Side chains at the interface between a minibinder and YjcF

The target is the putative N-acetyltransferase YjcF from Bacillota: MITKIYMESLPKDAKVIRKAVFMEEQGFKNEFDEIDDEAAHIVIYNEKELPIATCRVFRDTQIDSYCIGRLAVLKEYRGKNIGAYVINEAEKYVFEKGGHRVDLHAQCRVSSFYQKLGFSQYGGVDDDEGCPHIWMRKLI

The starting design is a minibinder of 82 residues: QDPPLTPAEREDFAAFLAKLRRIKAGRARNYLIARSFQLFGGFEFLRRLLDRMRRALDRGELDDAAIARFTAEYLGYARAQQ

Predicted starting complex, target first:
Amino acid sequence: MITKIYMESLPKDAKVIRKAVFMEEQGFKNEFDEIDDEAAHIVIYNEKELPIATCRVFRDTQIDSYCIGRLAVLKEYRGKNIGAYVINEAEKYVFEKGGHRVDLHAQCRVSSFYQKLGFSQYGGVDDDEGCPHIWMRKLI
Amino acid sequence: QDPPLTPAEREDFAAFLAKLRRIKAGRARNYLIARSFQLFGGFEFLRRLLDRMRRALDRGELDDAAIARFTAEYLGYARAQQ
């Protein structure tokens, strides 16, 4: 697998994956936002150079930390630890930027995935377009 | 009664309000408000103010005029602590 990190704008490859996963599959209406203009976008490519997974990473200056969001793996590529691979690549990126902490505002139904990767819940549950979310963090 | 905000906390809340004016997408605004709840929820005044912002966002009423009014309320609160 090949990792590309895009820092200047939301690349088409990330946009296509996020539309497929969050809008078409999960039903979010307002997927893209201004945080995309500030974020680094990580895209994973398979051996055929096809984009298969993505996330975004942005600085949250209010907590002096980096937030990972919009983790998405195309449906046909799930069950192969690619989500864990994307998170690991994001953690390496944050470490290289001098960060010592990674934060998530995660859908509650996937909290166990992040717990297995060493994230711990902090703070309460809140709602985003009818989808319950929790705050999680990991020291790196 | 709320404890006084530190200078850093005052700057952080002011920066949140400024960012809320600049960022228009509802999910990004929800993230900013939720983060501020996590950081400032222990201040009763700020928690009530943030709850009103969240409700305005949910109703599609969080326009520039509403944010200006919330900002004025915050500035009055911050000044009163000095």

The site on YjcF is strongly acidic. One stretch of the target runs from a loop carrying F28, N30, E31 and D33 into a helix with E34, I35 and E38. Its strands contribute F58, D60, C67, H105, Y122 and W135, with Q62 and I63 in an adjoining loop, and D126 through E129 form another run of carboxylates.

All structures and binding outcomes here are computed predictions, and none comes from an experiment. Each step makes one mutation in the running best, which at first is the starting design, a sequence that the model cannot place on the target with confidence.

1. R27W, in the binder's second helix, is predicted to bind worse than the start. The mutation trades a flexible, positively charged side chain for a bulky aromatic one, which might be a poor exchange against an acidic target. Neither version has a reliable placement, however, so there are no contacts to test that idea against. The start remains the running best.

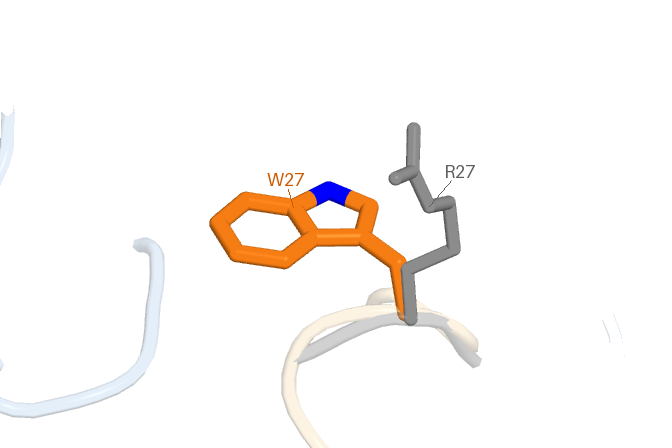
Close-up of R27W with the old binder laid onto the new pose, the old side chain in gray and the new one in orange; target residues, blue in these views, are too distant to be drawn here. Each close-up shows one of several predicted models, with close polar atoms joined by dashes; some don't hold up in repeat predictions, and the text doesn't count them.

2. Y31L, a turn further along the same helix, is computed to be unfavorable. Leucine keeps some hydrophobic bulk but gives up the ring and its hydroxyl. The binder's position is again uncertain before and after, which leaves the result without a structural explanation, and the tyrosine stays.

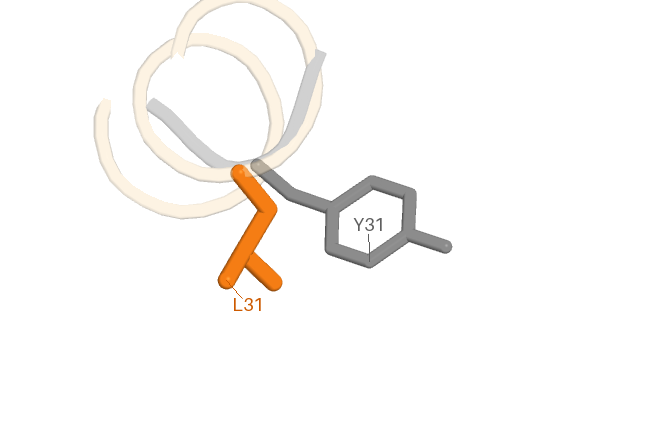
Y31L with the old binder laid onto the new pose and no target residue near enough to show.

3. I23F, in the loop leading into the second helix, makes the design more likely to bind, by the model. The binder now takes up a defined position, with its F23 lying against target E34 and E38. A phenyl ring offers a broad face to the methylene groups of glutamates, and may suit this helical surface better than the shorter, branched isoleucine. I23F is carried forward.

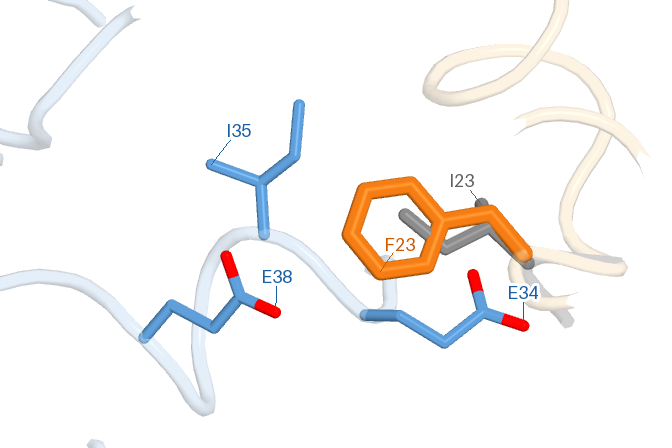
I23F beside target residues E34, I35 and E38.

4. A25F, in the same loop, is predicted to be very harmful. In the running best, this alanine rests against target D33 while its backbone hydrogen bonds to target E34. With phenylalanine, the model no longer settles on a binding position. The likely reason is space: where the main chain comes this close to the target, a methyl group fits and a ring may not. Alanine is kept.

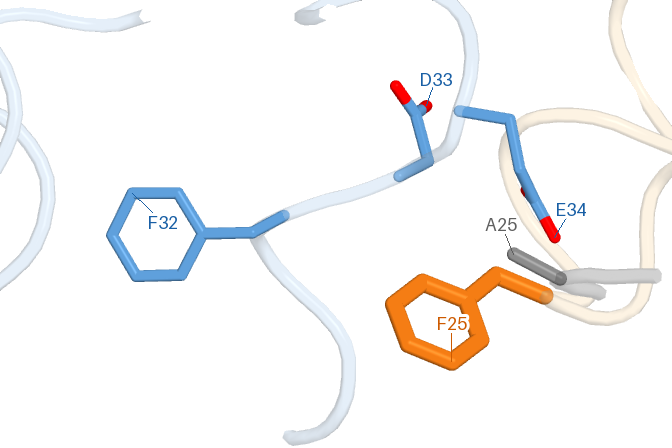
A25F with target residues F32, D33 and E34.

5. With Y31V, the design is predicted to bind far worse. The binder's tyrosine sits among target I35, F58, D60, C67, H105 and W135, and makes a hydrogen bond to D60. The valine variant cannot be placed reliably. Valine is probably too short to fill this largely hydrophobic recess, has no hydroxyl for the aspartate, and is less comfortable in a helix. The mutation is dropped.

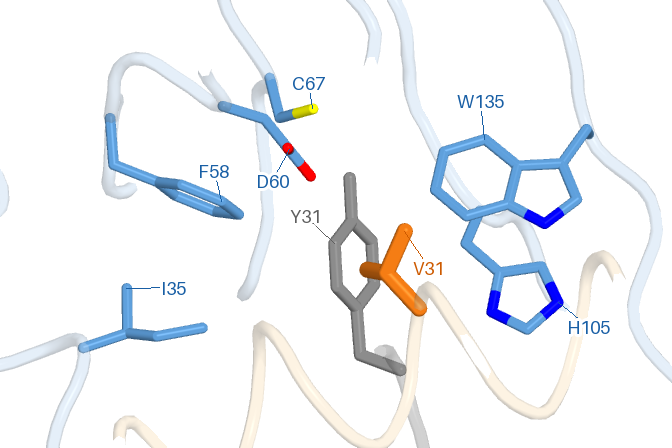
Y31V among target residues I35, F58, D60, C67, H105 and W135.

6. R27T is computed to be strongly unfavorable. The binder's arginine forms salt bridges with target E31 and D128 and lies along target F28, N30 and E129. It also comes near the positive charge of target R70, a cost that the surrounding carboxylates presumably outweigh. Threonine has neither the reach nor the charge to take over, which may be why the docking becomes uncertain. The running best is unchanged.

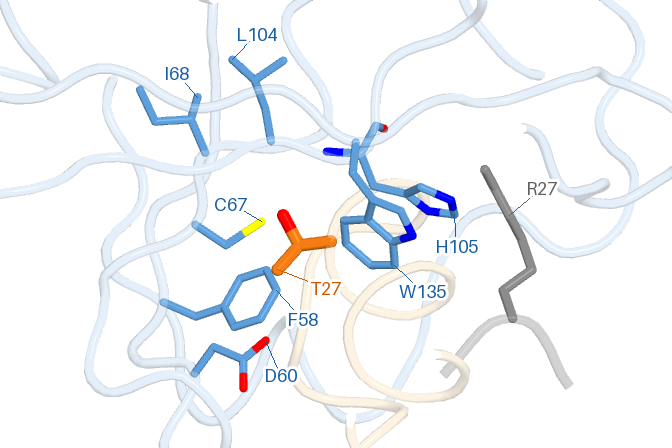
R27T, with the variant laid onto the earlier design's pose and target residues including F58, D60, C67, H105 and W135 drawn.

7. R27W, now in a design that carries F23, is far less likely to bind, by the model. No dependable arrangement of the complex remains. Tryptophan has plenty of surface, but it cannot replace the salt bridges to target E31 and D128. Since a small polar residue and a large aromatic one both fare badly, the position seems to need a positive charge on a long side chain. Arginine stays.

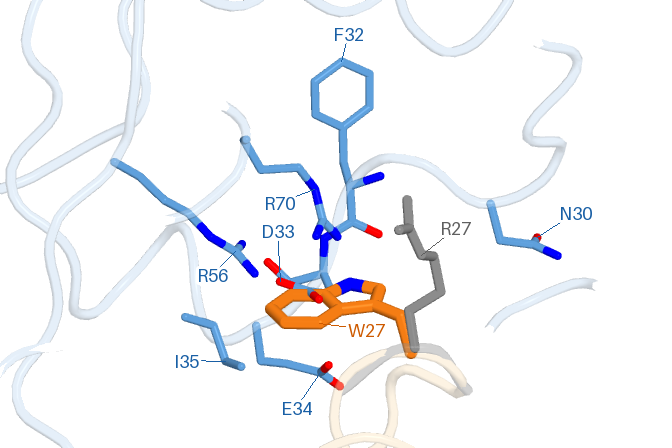
R27W, with the variant laid onto the earlier design's pose and target residues including N30, D33, E34, R56 and R70 drawn.

8. R54K, in the third helix, is predicted to be helpful. The arginine has no consistent partner on the target, whereas the lysine hydrogen bonds to the backbone of target D127. Elsewhere, binder K19 gains a salt bridge with target E38. The charge at position 54 is the same, so the benefit plausibly comes from how the shorter side chain places it, although the distant salt bridge may contribute. R54K joins I23F in the running best.

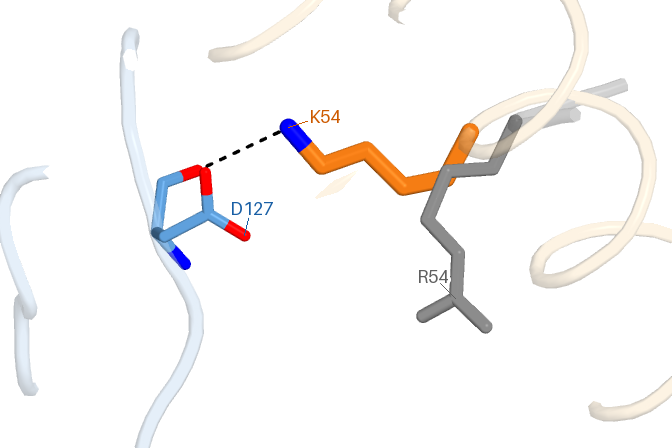
R54K next to target residue D127.

9. R35I, in the second helix, is predicted to bind much worse. The binder's arginine pairs with target D60 in a salt bridge and runs alongside target Q62, I63 and W135. With isoleucine, the model loses confidence in where the binder sits. A short hydrocarbon might keep some nonpolar contact, but it offers the aspartate nothing, and that is a likely source of the loss. It is not carried forward.

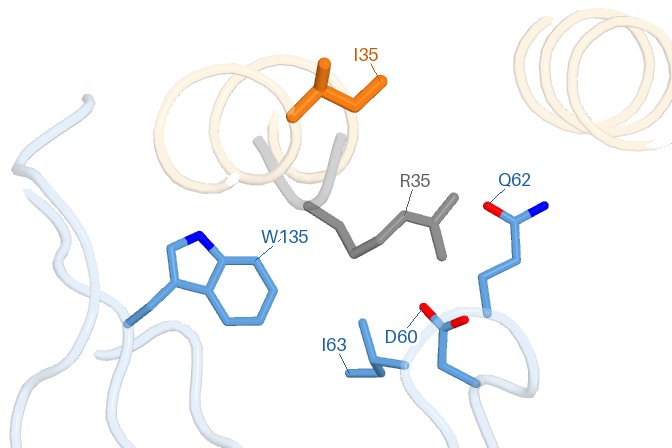
R35I, with the variant laid onto the earlier design's pose near target residues D60, Q62, I63 and W135.

10. R35K is predicted to be harmless, leaving the design about level with the running best. Lysine preserves the salt bridge to target D60 and the contact with target I63 and W135, and it hydrogen bonds to target Q62. Set beside the isoleucine result, this suggests that length and positive charge matter more here than the guanidinium group itself. With no clear gain, the running best keeps R35.

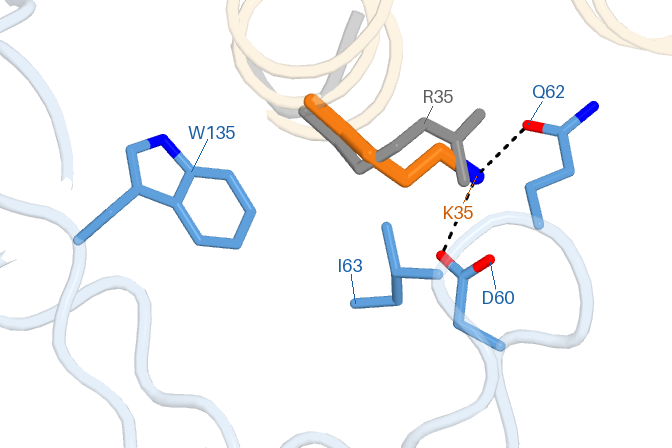
R35K with target residues D60, Q62, I63 and W135.

11. N30G, in the binder's second helix, is computed to be unfavorable. The asparagine hydrogen bonds to the backbone of target D127 and leans on target D128, while glycine makes no lasting contact. Removing the side chain thus removes a link to the acidic strand, and glycine may also loosen the helix that presents binder R27 and Y31. The asparagine is retained.

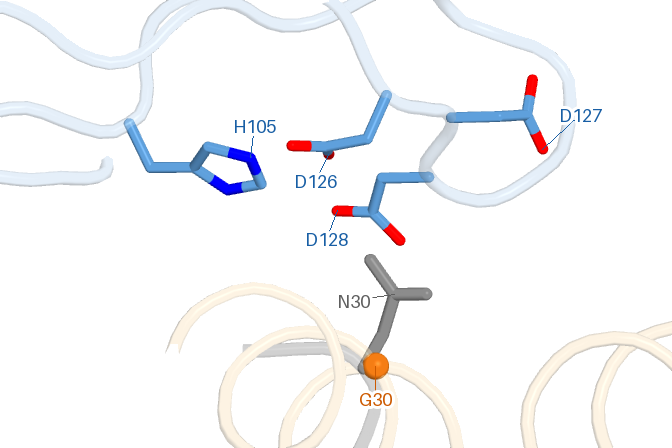
Binder mutation N30G with target residues H105, D126, D127 and D128.

12. G26P, at the start of the second helix, is predicted to bind better. Glycine has no regular contact here, and proline brings its ring against target N30. Proline is often well accommodated in the first turn of a helix, so it may also steady the junction with the preceding loop. The salt bridge between binder K19 and target E38 disappears, which suggests that this pair is dispensable. G26P is carried forward with I23F and R54K.

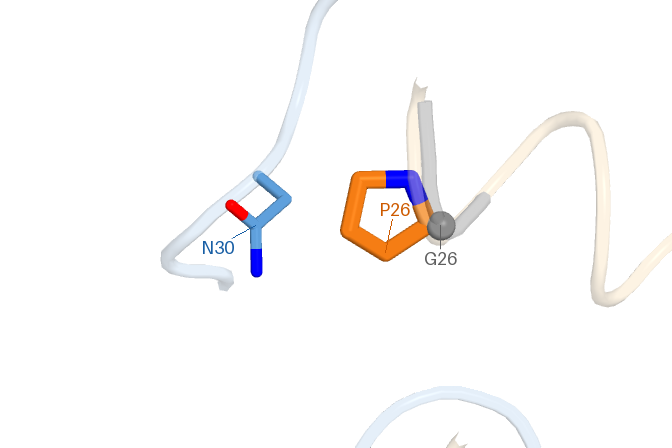
G26P beside target residue N30.

13. D12G, in the first helix, is computed to be about neutral. Both aspartate and glycine hydrogen bond to target Q62 through the binder's backbone. That interaction needs no side chain, which probably explains why the mutation matters so little. The running best keeps D12.

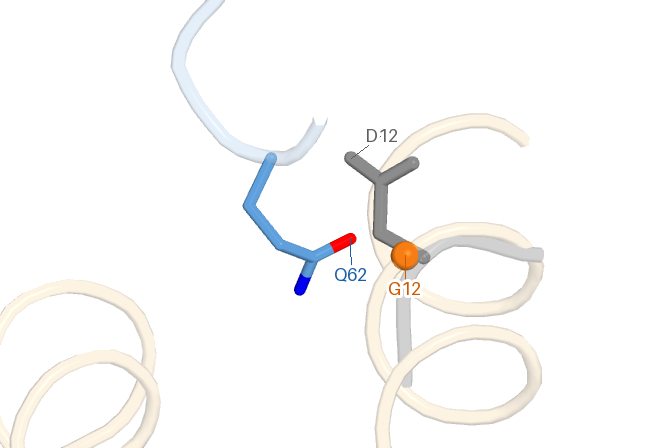
D12G next to target residue Q62.

14. P26S leaves the design less likely to bind, by the model. Where proline sits against target N30, serine only grazes target N30 and E129. Binder F23 picks up contact with target E38, but that evidently does not compensate. Proline now comes out ahead of both glycine and serine, consistent with a benefit from its ring contact, its rigidity or both. It stays in place.

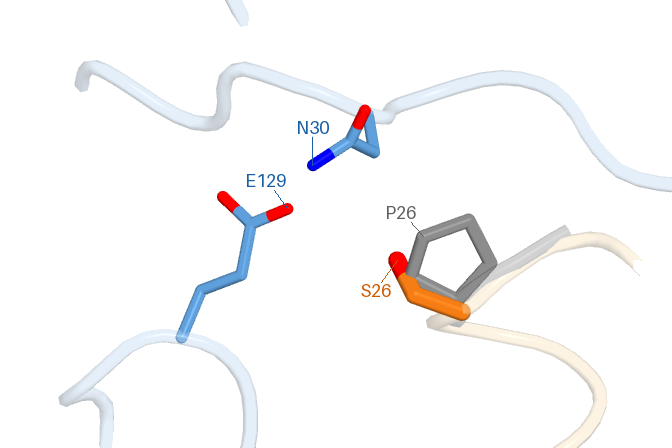
P26S with target residues N30 and E129.

15. K54R, a return to the starting residue, is predicted to be harmful. In the current running best, the lysine makes both a salt bridge with target D127 and a hydrogen bond to its backbone. Arginine keeps the hydrogen bond but loses the salt bridge. A close approach between the negative charges of binder D58 and target D127 also goes away, yet this relief seems insufficient. As in step 8, lysine appears to fit D127 better, and it is kept.

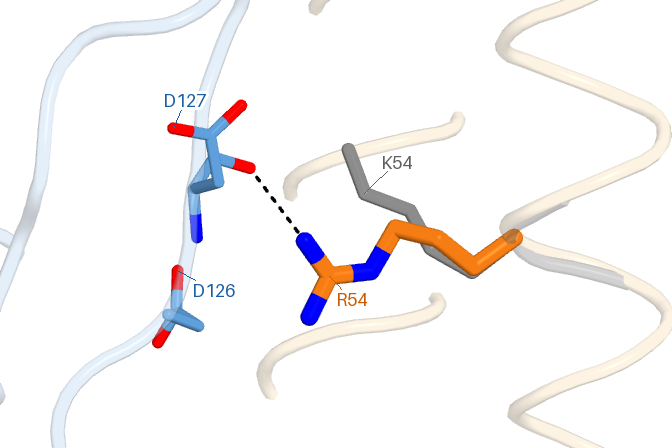
K54R with target residues D126 and D127.

16. F37Q, in the second helix, makes little difference to predicted binding. The phenylalanine has no persistent contact with the target, and the glutamine only brushes target D126. The position appears to lie at the margin of the interface, where either an aromatic or a polar residue is tolerated. The mutation is not adopted.

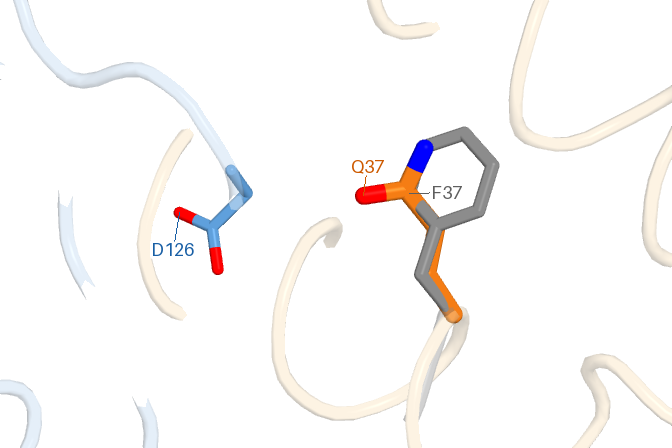
F37Q near target residue D126.

The best design overall is the one reached in step 12, carrying I23F, G26P and R54K. It is predicted to bind far better than the start, and its interface is modelled with confidence.

Its sequence is: QDPPLTPAEREDFAAFLAKLRRFKAPRARNYLIARSFQLFGGFEFLRRLLDRMKRALDRGELDDAAIARFTAEYLGYARAQQ

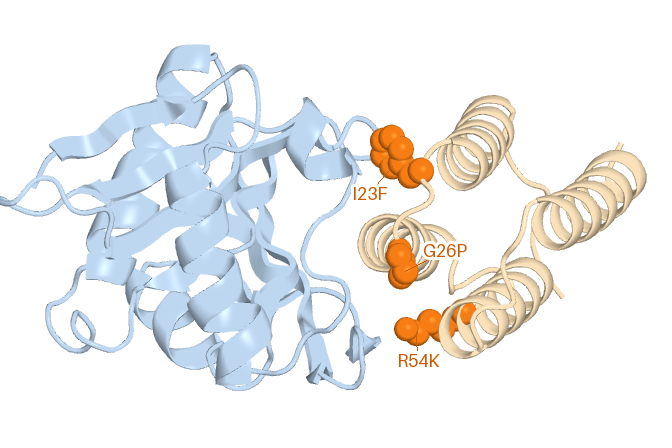
The whole final complex, with the target in pale blue, the binder in pale orange and the side chains that differ from the start as orange spheres.

Against this face of YjcF, the predictions favor a helix that presents an aromatic anchor between long, positively charged side chains. In this binder the anchor is Y31, which fills the recess around target F58, H105 and W135 and hydrogen bonds to target D60. On one side, binder R27 reaches target E31 and D128. On the other, either arginine or lysine at binder position 35 pairs with target D60. Binder N30 ties the helix to the backbone of target D127. Further along, binder Q38 meets target Y122 and W135, and binder L39 meets target Q62 and I63, though no step tests either position.

Around that core, the predictions favor phenylalanine at binder position 23 against target E34, a small residue at 25 where the loop's backbone bonds to the target, proline at 26 to begin the helix, and lysine over arginine at 54 facing target D127. Binder positions 12 and 37 tolerate the substitutions tried. The changes to avoid, by the model, are removing the positive charge at 27 or 35, replacing the tyrosine at 31 with an aliphatic residue, crowding position 25 with a ring, and stripping the side chain from position 30.